Side-chain swaps in a minibinder against ADP-heptose synthase

Target sequence, from ADP-heptose synthase: MSRQFVTEAVMMAIYGQLLIPKTPVEYIVPYTTILELYELRESSEPLMNIPDDDQHVKAKIGELIAYFEQPLNQKKIRRCLNVPWAKSPAILLGEQAQITVINSVDNASYGETFDPIETELLLTSQRLKIPILTDQFEMIHRIIDGGIPVTVYDIDDFEFAMEEESFRRSH

Starting minibinder, 82 residues: MSEADELIEELEEDGIPDSVFEDEEARERFISRFVDIMEAYLESGAQPGEARFLFRMKGWAAQSPQRSAVLNEAFEELAERR

A model of the two together, with the target as the first chain:
């Protein structure tokens, strides 16, 4: 049974360890975060402070886009466009990692405090009762300060959860 | 200029109030244009153009609940035509 996390598609390009988790994981990504990959690939603005890291991440974004554009995967992703909150079939990322695209619809409930993608992550997490995985420290703080009833994992929390689950399964 | 580019430019121009979409005819015209554009993308498989269009549309819709509701209705209409 897979652990589940709501996250942005770009996290797979930034954190390679997400593609090879120690135990089975399903990443649920709002469709808007797939669309964002195209903007990030074309942007002249750096994603990473170190130029070599930035070049590497942008190359990984290109690989993700090419993978999602494969005919079978594109057909799966387009299934989530049929109705608000629809989910794609699972798209395999590796032996222990898969991604599900969800057609999250925007809601102004959080629009004063959170940008559109952050809002979709919050709404998806609340709807599915699945924790958010993010590396954005300011978003985590705003969630805590606002008392928003979602569970949030950063990368360290994720790694600890994977190690705990791996130990439980082997013992 | 493509129909998608025209719609994006119209929506991104200043001065179009959200109250325009209280008019049922204006809502129906928007929804019809959106669906026609999306059907063309889905038939042609022009994935980068489709992605840019949808990202811009979602950015526009996120600016108010009224815009979000209209775009949501447009997606529902697209699904019904298919």
């Amino acid at each position: 049974m897979s652990r589940q996390f709501v996250t942005e598609a770009v996290m797979m390009a930034i954190y390679g360890q997400l593609l090879i988790p120690k135990t089975p994981v399903e990443y649920i990504v709002p469709y808007t975060t797939i669309l964002e990959l195209y903007e990030l690939r074309e942007s002249s603005e750096p994603l990473m402070n170190i130029p070599d890291d930035d070049q590497h991440v942008k190359a990984k974004i290109g690989e993700l886009i090419a993978y999602f554009e494969q005919p079978l995967n594109q057909k799966k992703i387009r299934r989530c466009l049929n109705v608000p909150w629809a989910k794609s079939p699972a798209i395999l990322l590796g032996e222990q990692a898969q991604i599900t695209v969800i057609n999250s619809v925007d809601n102004a409930s959080y629009g004063e405090t959170f940008d559109p993608i952050e809002t979709e992550l919050l709404l998806t997490s609340q709807r599915l009762k699945i924790p958010i995985l993010t590396d954005q420290f300011e978003m985590i703080h705003r969630i805590i300060d606002g008392g928003i009833p979602v569970t949030v994992y950063d990368i360290d929390d994720f790694e600890f959860a994977m190690e705990e689950e791996s130990f439980r399964r082997s013992h | 200029m493509s129909e998608a580019d025209e719609l994006i430019e119209e929506l991104e121009e200043d001065g179009i109030p959200d109250s325009v979409f209280e008019d049922e005819e204006a809502r129906e015209r928007f929804i019809s244009r959106f669906v026609d554009i999306m059907e063309a993308y889905l038939e042609s498989g022009a994935q980068p153009g489709e992605a840019r269009f949808l990202f811009r549309m979602k950015g526009w819709a996120a600016q108010s609940p009224q815009r979000s509701a209209v775009l949501n209705e447009a997606f529902e209409e697209l699904a019904e035509r298919r």

The site on the target combined a helical face, carrying Tyr31, Thr32, Leu35, Tyr38 and Glu39, with the stretch from Arg78 to Pro84, the loop from Asn103 to Ala108, and helical Pro116 and Glu120. The starting binder met it mainly through helices 4 and 5.

All structures here were generated by a model, and every effect on binding was computed from them rather than measured. Each round applied one or more swaps to the baseline, the best binder up to that point.

1. The first round combined Arg52→Leu and Phe55→Ile in helix 4 with Asn72→Lys in helix 5. Arg52 had grazed target Glu39, Phe55 had covered target Thr32, Leu35, Glu36 and Glu39, and Asn72 had rested on target Pro84 and Val105. Computed binding went down sharply. Leu52 made a backbone hydrogen bond to Glu39, but Ile55 kept only Glu36 and Lys72 only Val105. Thinner packing may have contributed, though no single swap could be blamed.

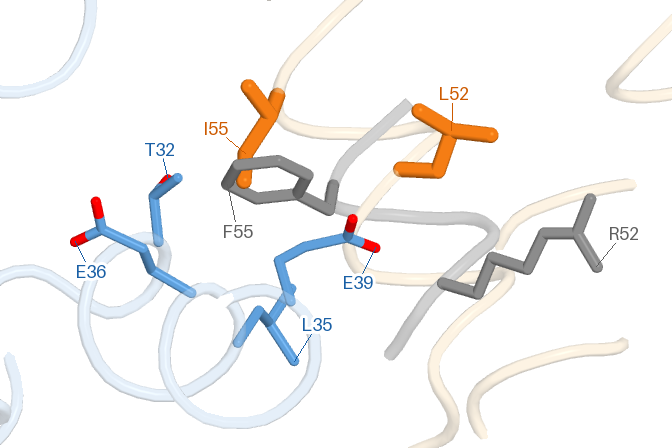
Phe55→Ile and Arg52→Leu, with old side chains gray, new ones orange, and target Thr32, Leu35, Glu36 and Glu39 blue. Throughout, dashed lines are the polar contacts of just the one model drawn; the discussion ignores those that don't recur across predictions.

2. Ala51→Tyr and Ala62→Trp enlarged two helix 4 residues that had sat against target Tyr38 and Pro116, respectively. The pair sent computed binding far down, and the binder could no longer be placed reliably. One or both rings probably needed more room than a methyl group had occupied.

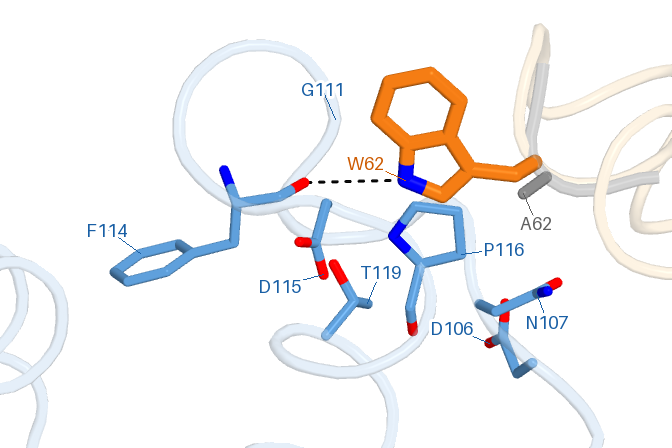
Ala62→Trp beside target Asn107, Phe114 and Pro116.

3. In helix 4, Pro48→Trp replaced a compact ring that had leaned on target Tyr38. Computed binding went down a long way, although the tryptophan kept Tyr38 and also reached target Glu42. The contacts did not explain the loss; perhaps proline's rigid backbone helped shape the start of the helix.

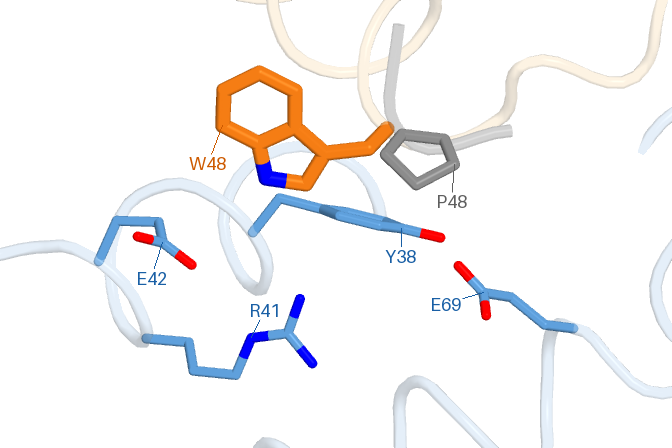
Pro48→Trp with target Tyr38, Arg41, Glu42 and Glu69.

4. Next came Ile8→Leu in helix 1, with Gln47→Lys and Phe55→Leu in helix 4. Ile8 had no lasting target contact, Gln47 had touched target Glu69 and Gln74, and Phe55 had spanned target Thr32, Leu35, Glu36 and Glu39. Computed binding went up, and all three swaps entered the baseline. Leu8 stayed clear of the target, Leu55 packed on Glu39, and Lys47 hydrogen-bonded to target Tyr31 and lay against Tyr38, despite the nearby positive charge of target Arg78. Binder Glu50 traded its Arg78 salt bridge for a hydrogen bond to Tyr31, while binder Leu42 gained a backbone hydrogen bond to Arg78 and packing on target Leu81. This rearranged network may have supplied the gain, but the swaps were not tested separately.

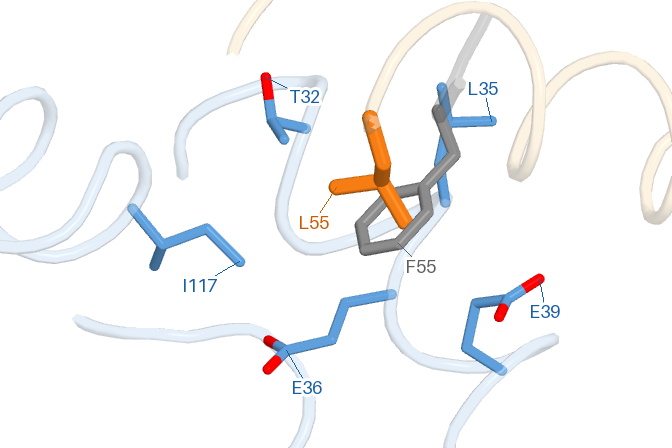
Phe55→Leu near target Thr32, Leu35, Glu36 and Glu39.

5. Lys47→Asn shortened the side chain that had reached target Tyr31 and Tyr38, while Ser64→Trp enlarged a loop residue that had skimmed target Ala108. Computed binding went steeply down, leaving no trustworthy model of the complex. Lost reach or added bulk could have been responsible.

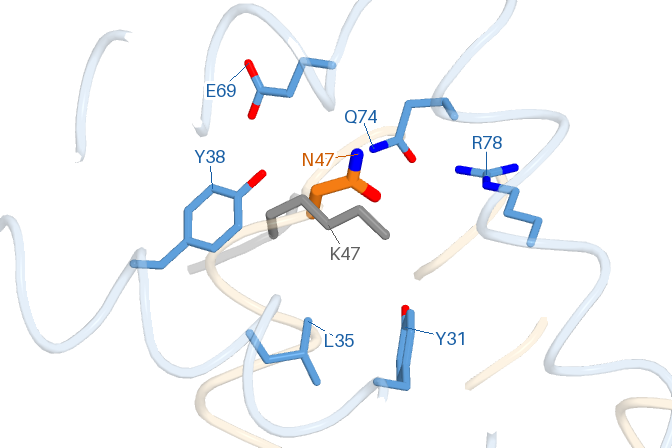
Lys47→Asn, laid onto the earlier design's pose, with target Tyr31, Tyr38 and Arg78.

6. Lys58→His altered a helix 4 residue that had hydrogen-bonded to target Thr32 and the Ser104 backbone and formed a salt bridge with target Glu120. With this swap, computed binding went down. Histidine touched Thr32 and hydrogen-bonded to Glu120, but the salt bridge and the Ser104 bond were gone. A shorter, mostly neutral ring apparently could not serve these partners as lysine's long, charged arm had.

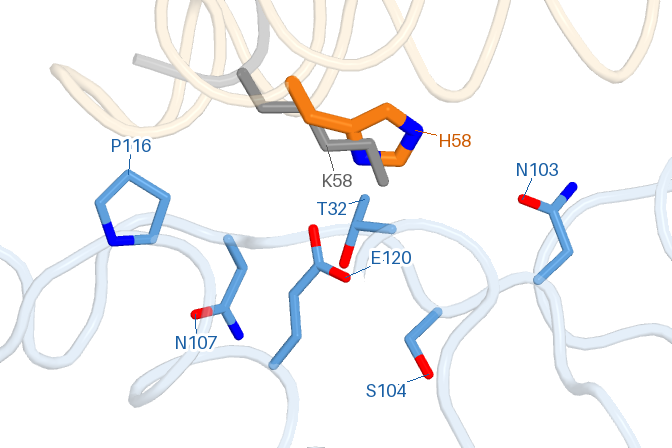
Lys58→His among target Thr32, Ser104 and Glu120.

7. Ala79→Ile put a branched side chain where helix 5 had met target Asn82. Computed binding went down. Isoleucine contacted target Val83 and Pro84 instead, while packing on target Tyr31, Leu81 and Val105 was lost elsewhere. The extra bulk likely nudged the binder out of position.

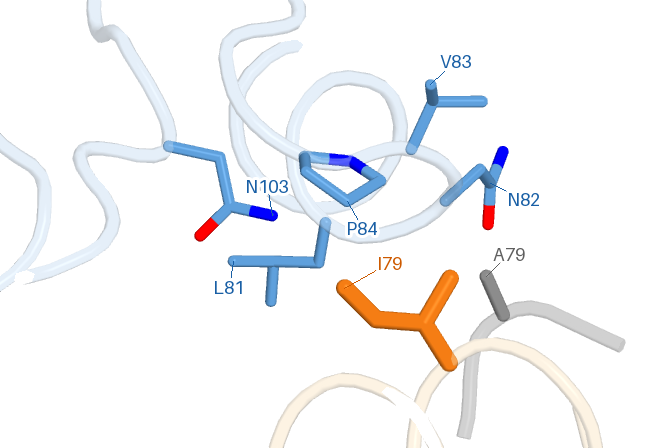
Ala79→Ile next to target Asn82, Val83 and Pro84.

8. This round paired Glu50→Lys in helix 4 with Phe75→Ala in helix 5. Glu50 had hydrogen-bonded to target Tyr31 and lain against Leu35; Phe75 had only brushed target Leu81, Pro84 and Asn103. Computed binding went down heavily, and the binder's placement became uncertain. A new positive charge near target Arg78 and the loss of an aromatic ring were both plausible causes.

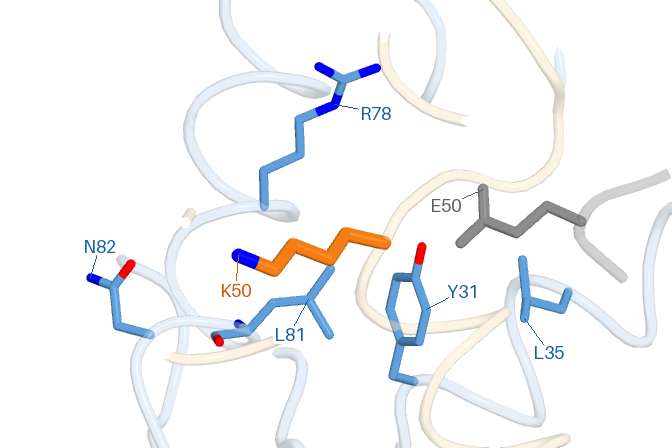
Glu50→Lys, overlaid on the earlier design's pose, with target Tyr31, Leu35 and Arg78.

9. Ser68→Glu changed a small helix 5 residue that had hydrogen-bonded to the backbone of target Asn107. It drove computed binding far down. Glutamate made backbone hydrogen bonds with target Asp106, Asn107 and Ala108, but brought its negative charge close to that of Asp106. Repulsion, along with the cost of stripping water from a carboxylate, probably outweighed the added bonds.

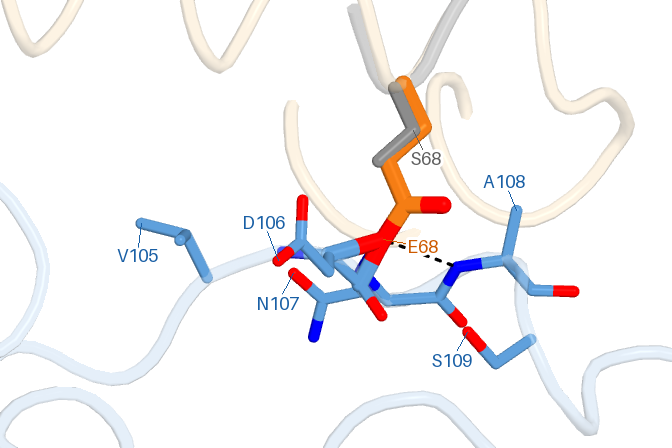
Ser68→Glu alongside target Asp106, Asn107 and Ala108.

10. Leu54→Met exchanged a hydrophobic helix 4 residue that had packed against target Tyr31 and Leu35. Computed binding went up, and Met54 joined the baseline. It retained only Leu35, so the contacts alone did not explain the gain. Its flexible, unbranched chain may have fitted that surface with less strain.

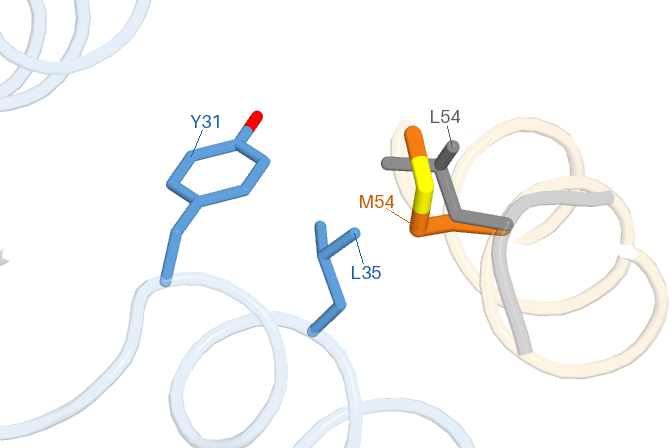
Leu54→Met with target Tyr31 and Leu35.

11. Glu50→Met, Phe75→Tyr and Arg82→Gln were tried together. Glu50 had engaged target Tyr31 and Leu35, Phe75 had lightly touched target Pro84, Asn103 and Val105, and the binder's terminal Arg82 had grazed target Arg78, Leu81 and Asn82. Computed binding went down by a wide margin, and no dependable pose emerged. Methionine could not have reproduced glutamate's hydrogen bond, although the other swaps may also have mattered.

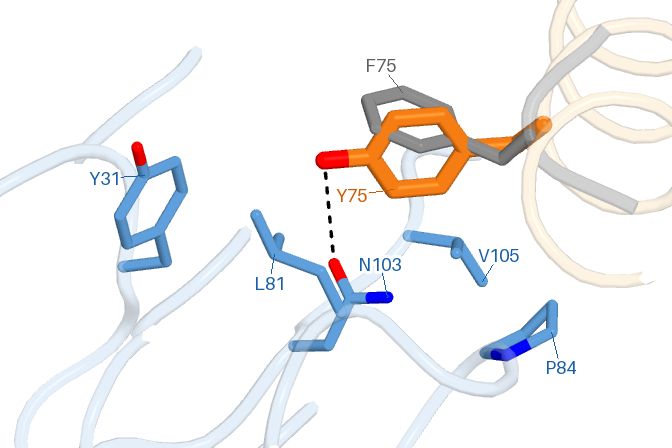
Phe75→Tyr near target Pro84, Asn103 and Val105.

12. Lys47→His and Ala62→Phe changed opposite ends of helix 4, where Lys47 had met target Tyr31 and Tyr38, and Ala62 target Asn107 and Pro116. Together they took computed binding sharply down. His47 touched target Tyr38, Glu69 and Gln74 without the Tyr31 hydrogen bond, and Phe62 spread over target Gly111, Asp115, Pro116 and Thr119. Taken with round 2, this suggested that large rings fitted position 62 poorly, though neither round isolated that swap.

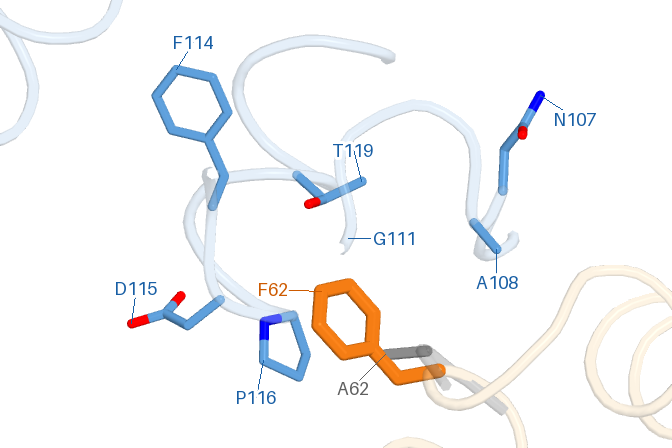
Ala62→Phe beside target Gly111, Asp115, Pro116 and Thr119.

13. Gly59→Ala added a methyl group where helix 4 had skimmed target Pro116, and Ala79→Gly removed one that had rested on target Asn82. Computed binding went up, so both were carried forward. Ala59 still only grazed Pro116, and Gly79 made faint contact with target Leu81 and Asn82. These contacts offered little explanation; alanine may have steadied its helix, or glycine may have eased a tight approach.

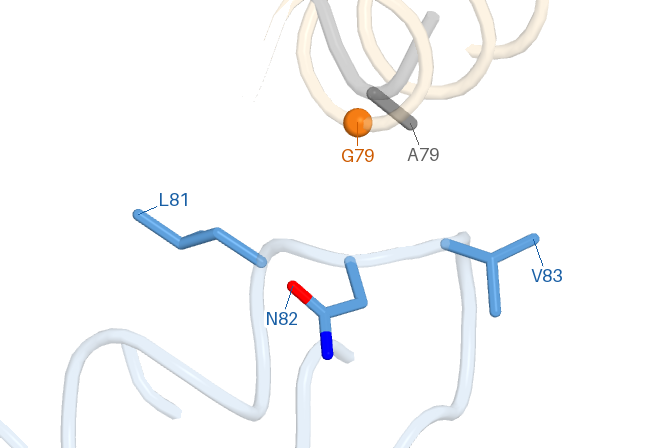
Ala79→Gly with target Leu81, Asn82 and Val83.

14. Lys47→Arg kept the charge of a residue that by now hydrogen-bonded to target Tyr31 and Gln74 and packed against Tyr38. Computed binding stayed about level, and the baseline kept lysine. Arginine lost both hydrogen bonds but remained on Tyr38 and near target Arg78, suggesting that those bonds were not essential.

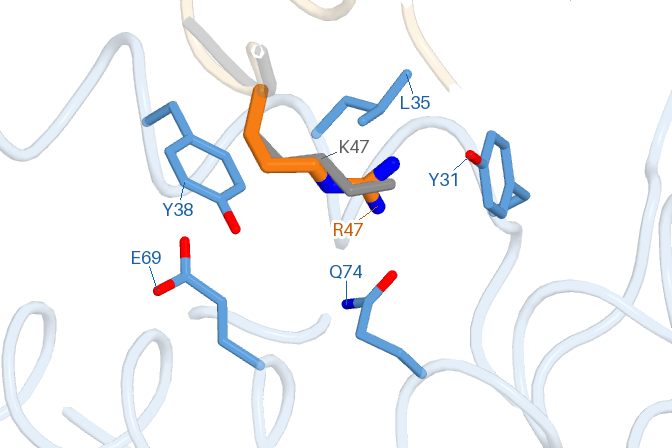
Lys47→Arg among target Tyr31, Tyr38 and Gln74.

15. Ala61→Arg in helix 4 accompanied Phe75→Gly. Ala61 had just reached target Ala108, while Phe75 now lay against target Pro84 and Val105. Computed binding went down greatly, and the binder had no reliable placement. Glycine may have emptied a hydrophobic contact and loosened helix 5, or arginine may have crowded the target loop.

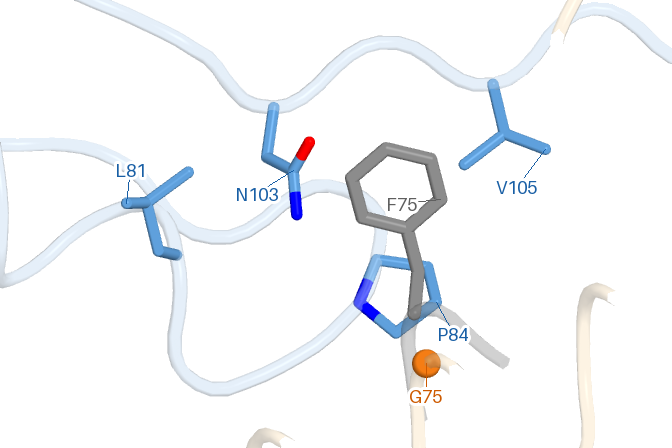
Phe75→Gly next to target Leu81, Pro84, Asn103 and Val105.

The best design was the baseline from round 13, carrying Ile8→Leu, Gln47→Lys, Leu54→Met, Phe55→Leu, Gly59→Ala and Ala79→Gly. Its computed binding was far above that of the start, and its interface was predicted with confidence.

Final sequence: MSEADELLEELEEDGIPDSVFEDEEARERFISRFVDIMEAYLESGAKPGEARFMLRMKAWAAQSPQRSAVLNEAFEELGERR

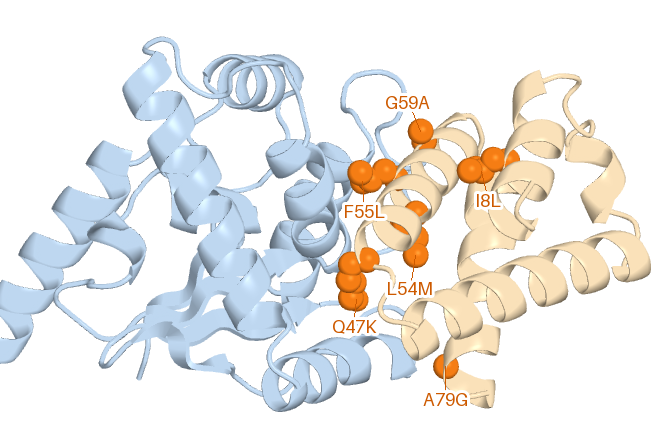
The final complex, with the target pale blue, the binder pale orange and side chains that differ from the start as orange spheres.

Against this target, the predictions favored a binder whose helix 4 offered a long, positive side chain at 47 and proline at 48 for target Tyr38, methionine at 54 for target Leu35, and lysine at 58 for target Thr32, Ser104 and Glu120. On helix 5, they preferred small, neutral serine at 68 beside the target's Asp106 loop, and little bulk at 79. Binder Leu42, Leu55, Asn72 and Glu76 added further modelled contacts.

Less certainly, because the evidence came from combined swaps, the predictions favored keeping binder Glu50 for target Tyr31, binder Phe75 for target Pro84 and Val105, and small residues at binder positions 51, 61, 62 and 64. They disfavored negative charge beside target Asp106 and large side chains where compact ones already fitted, even when the larger residue touched more of the target.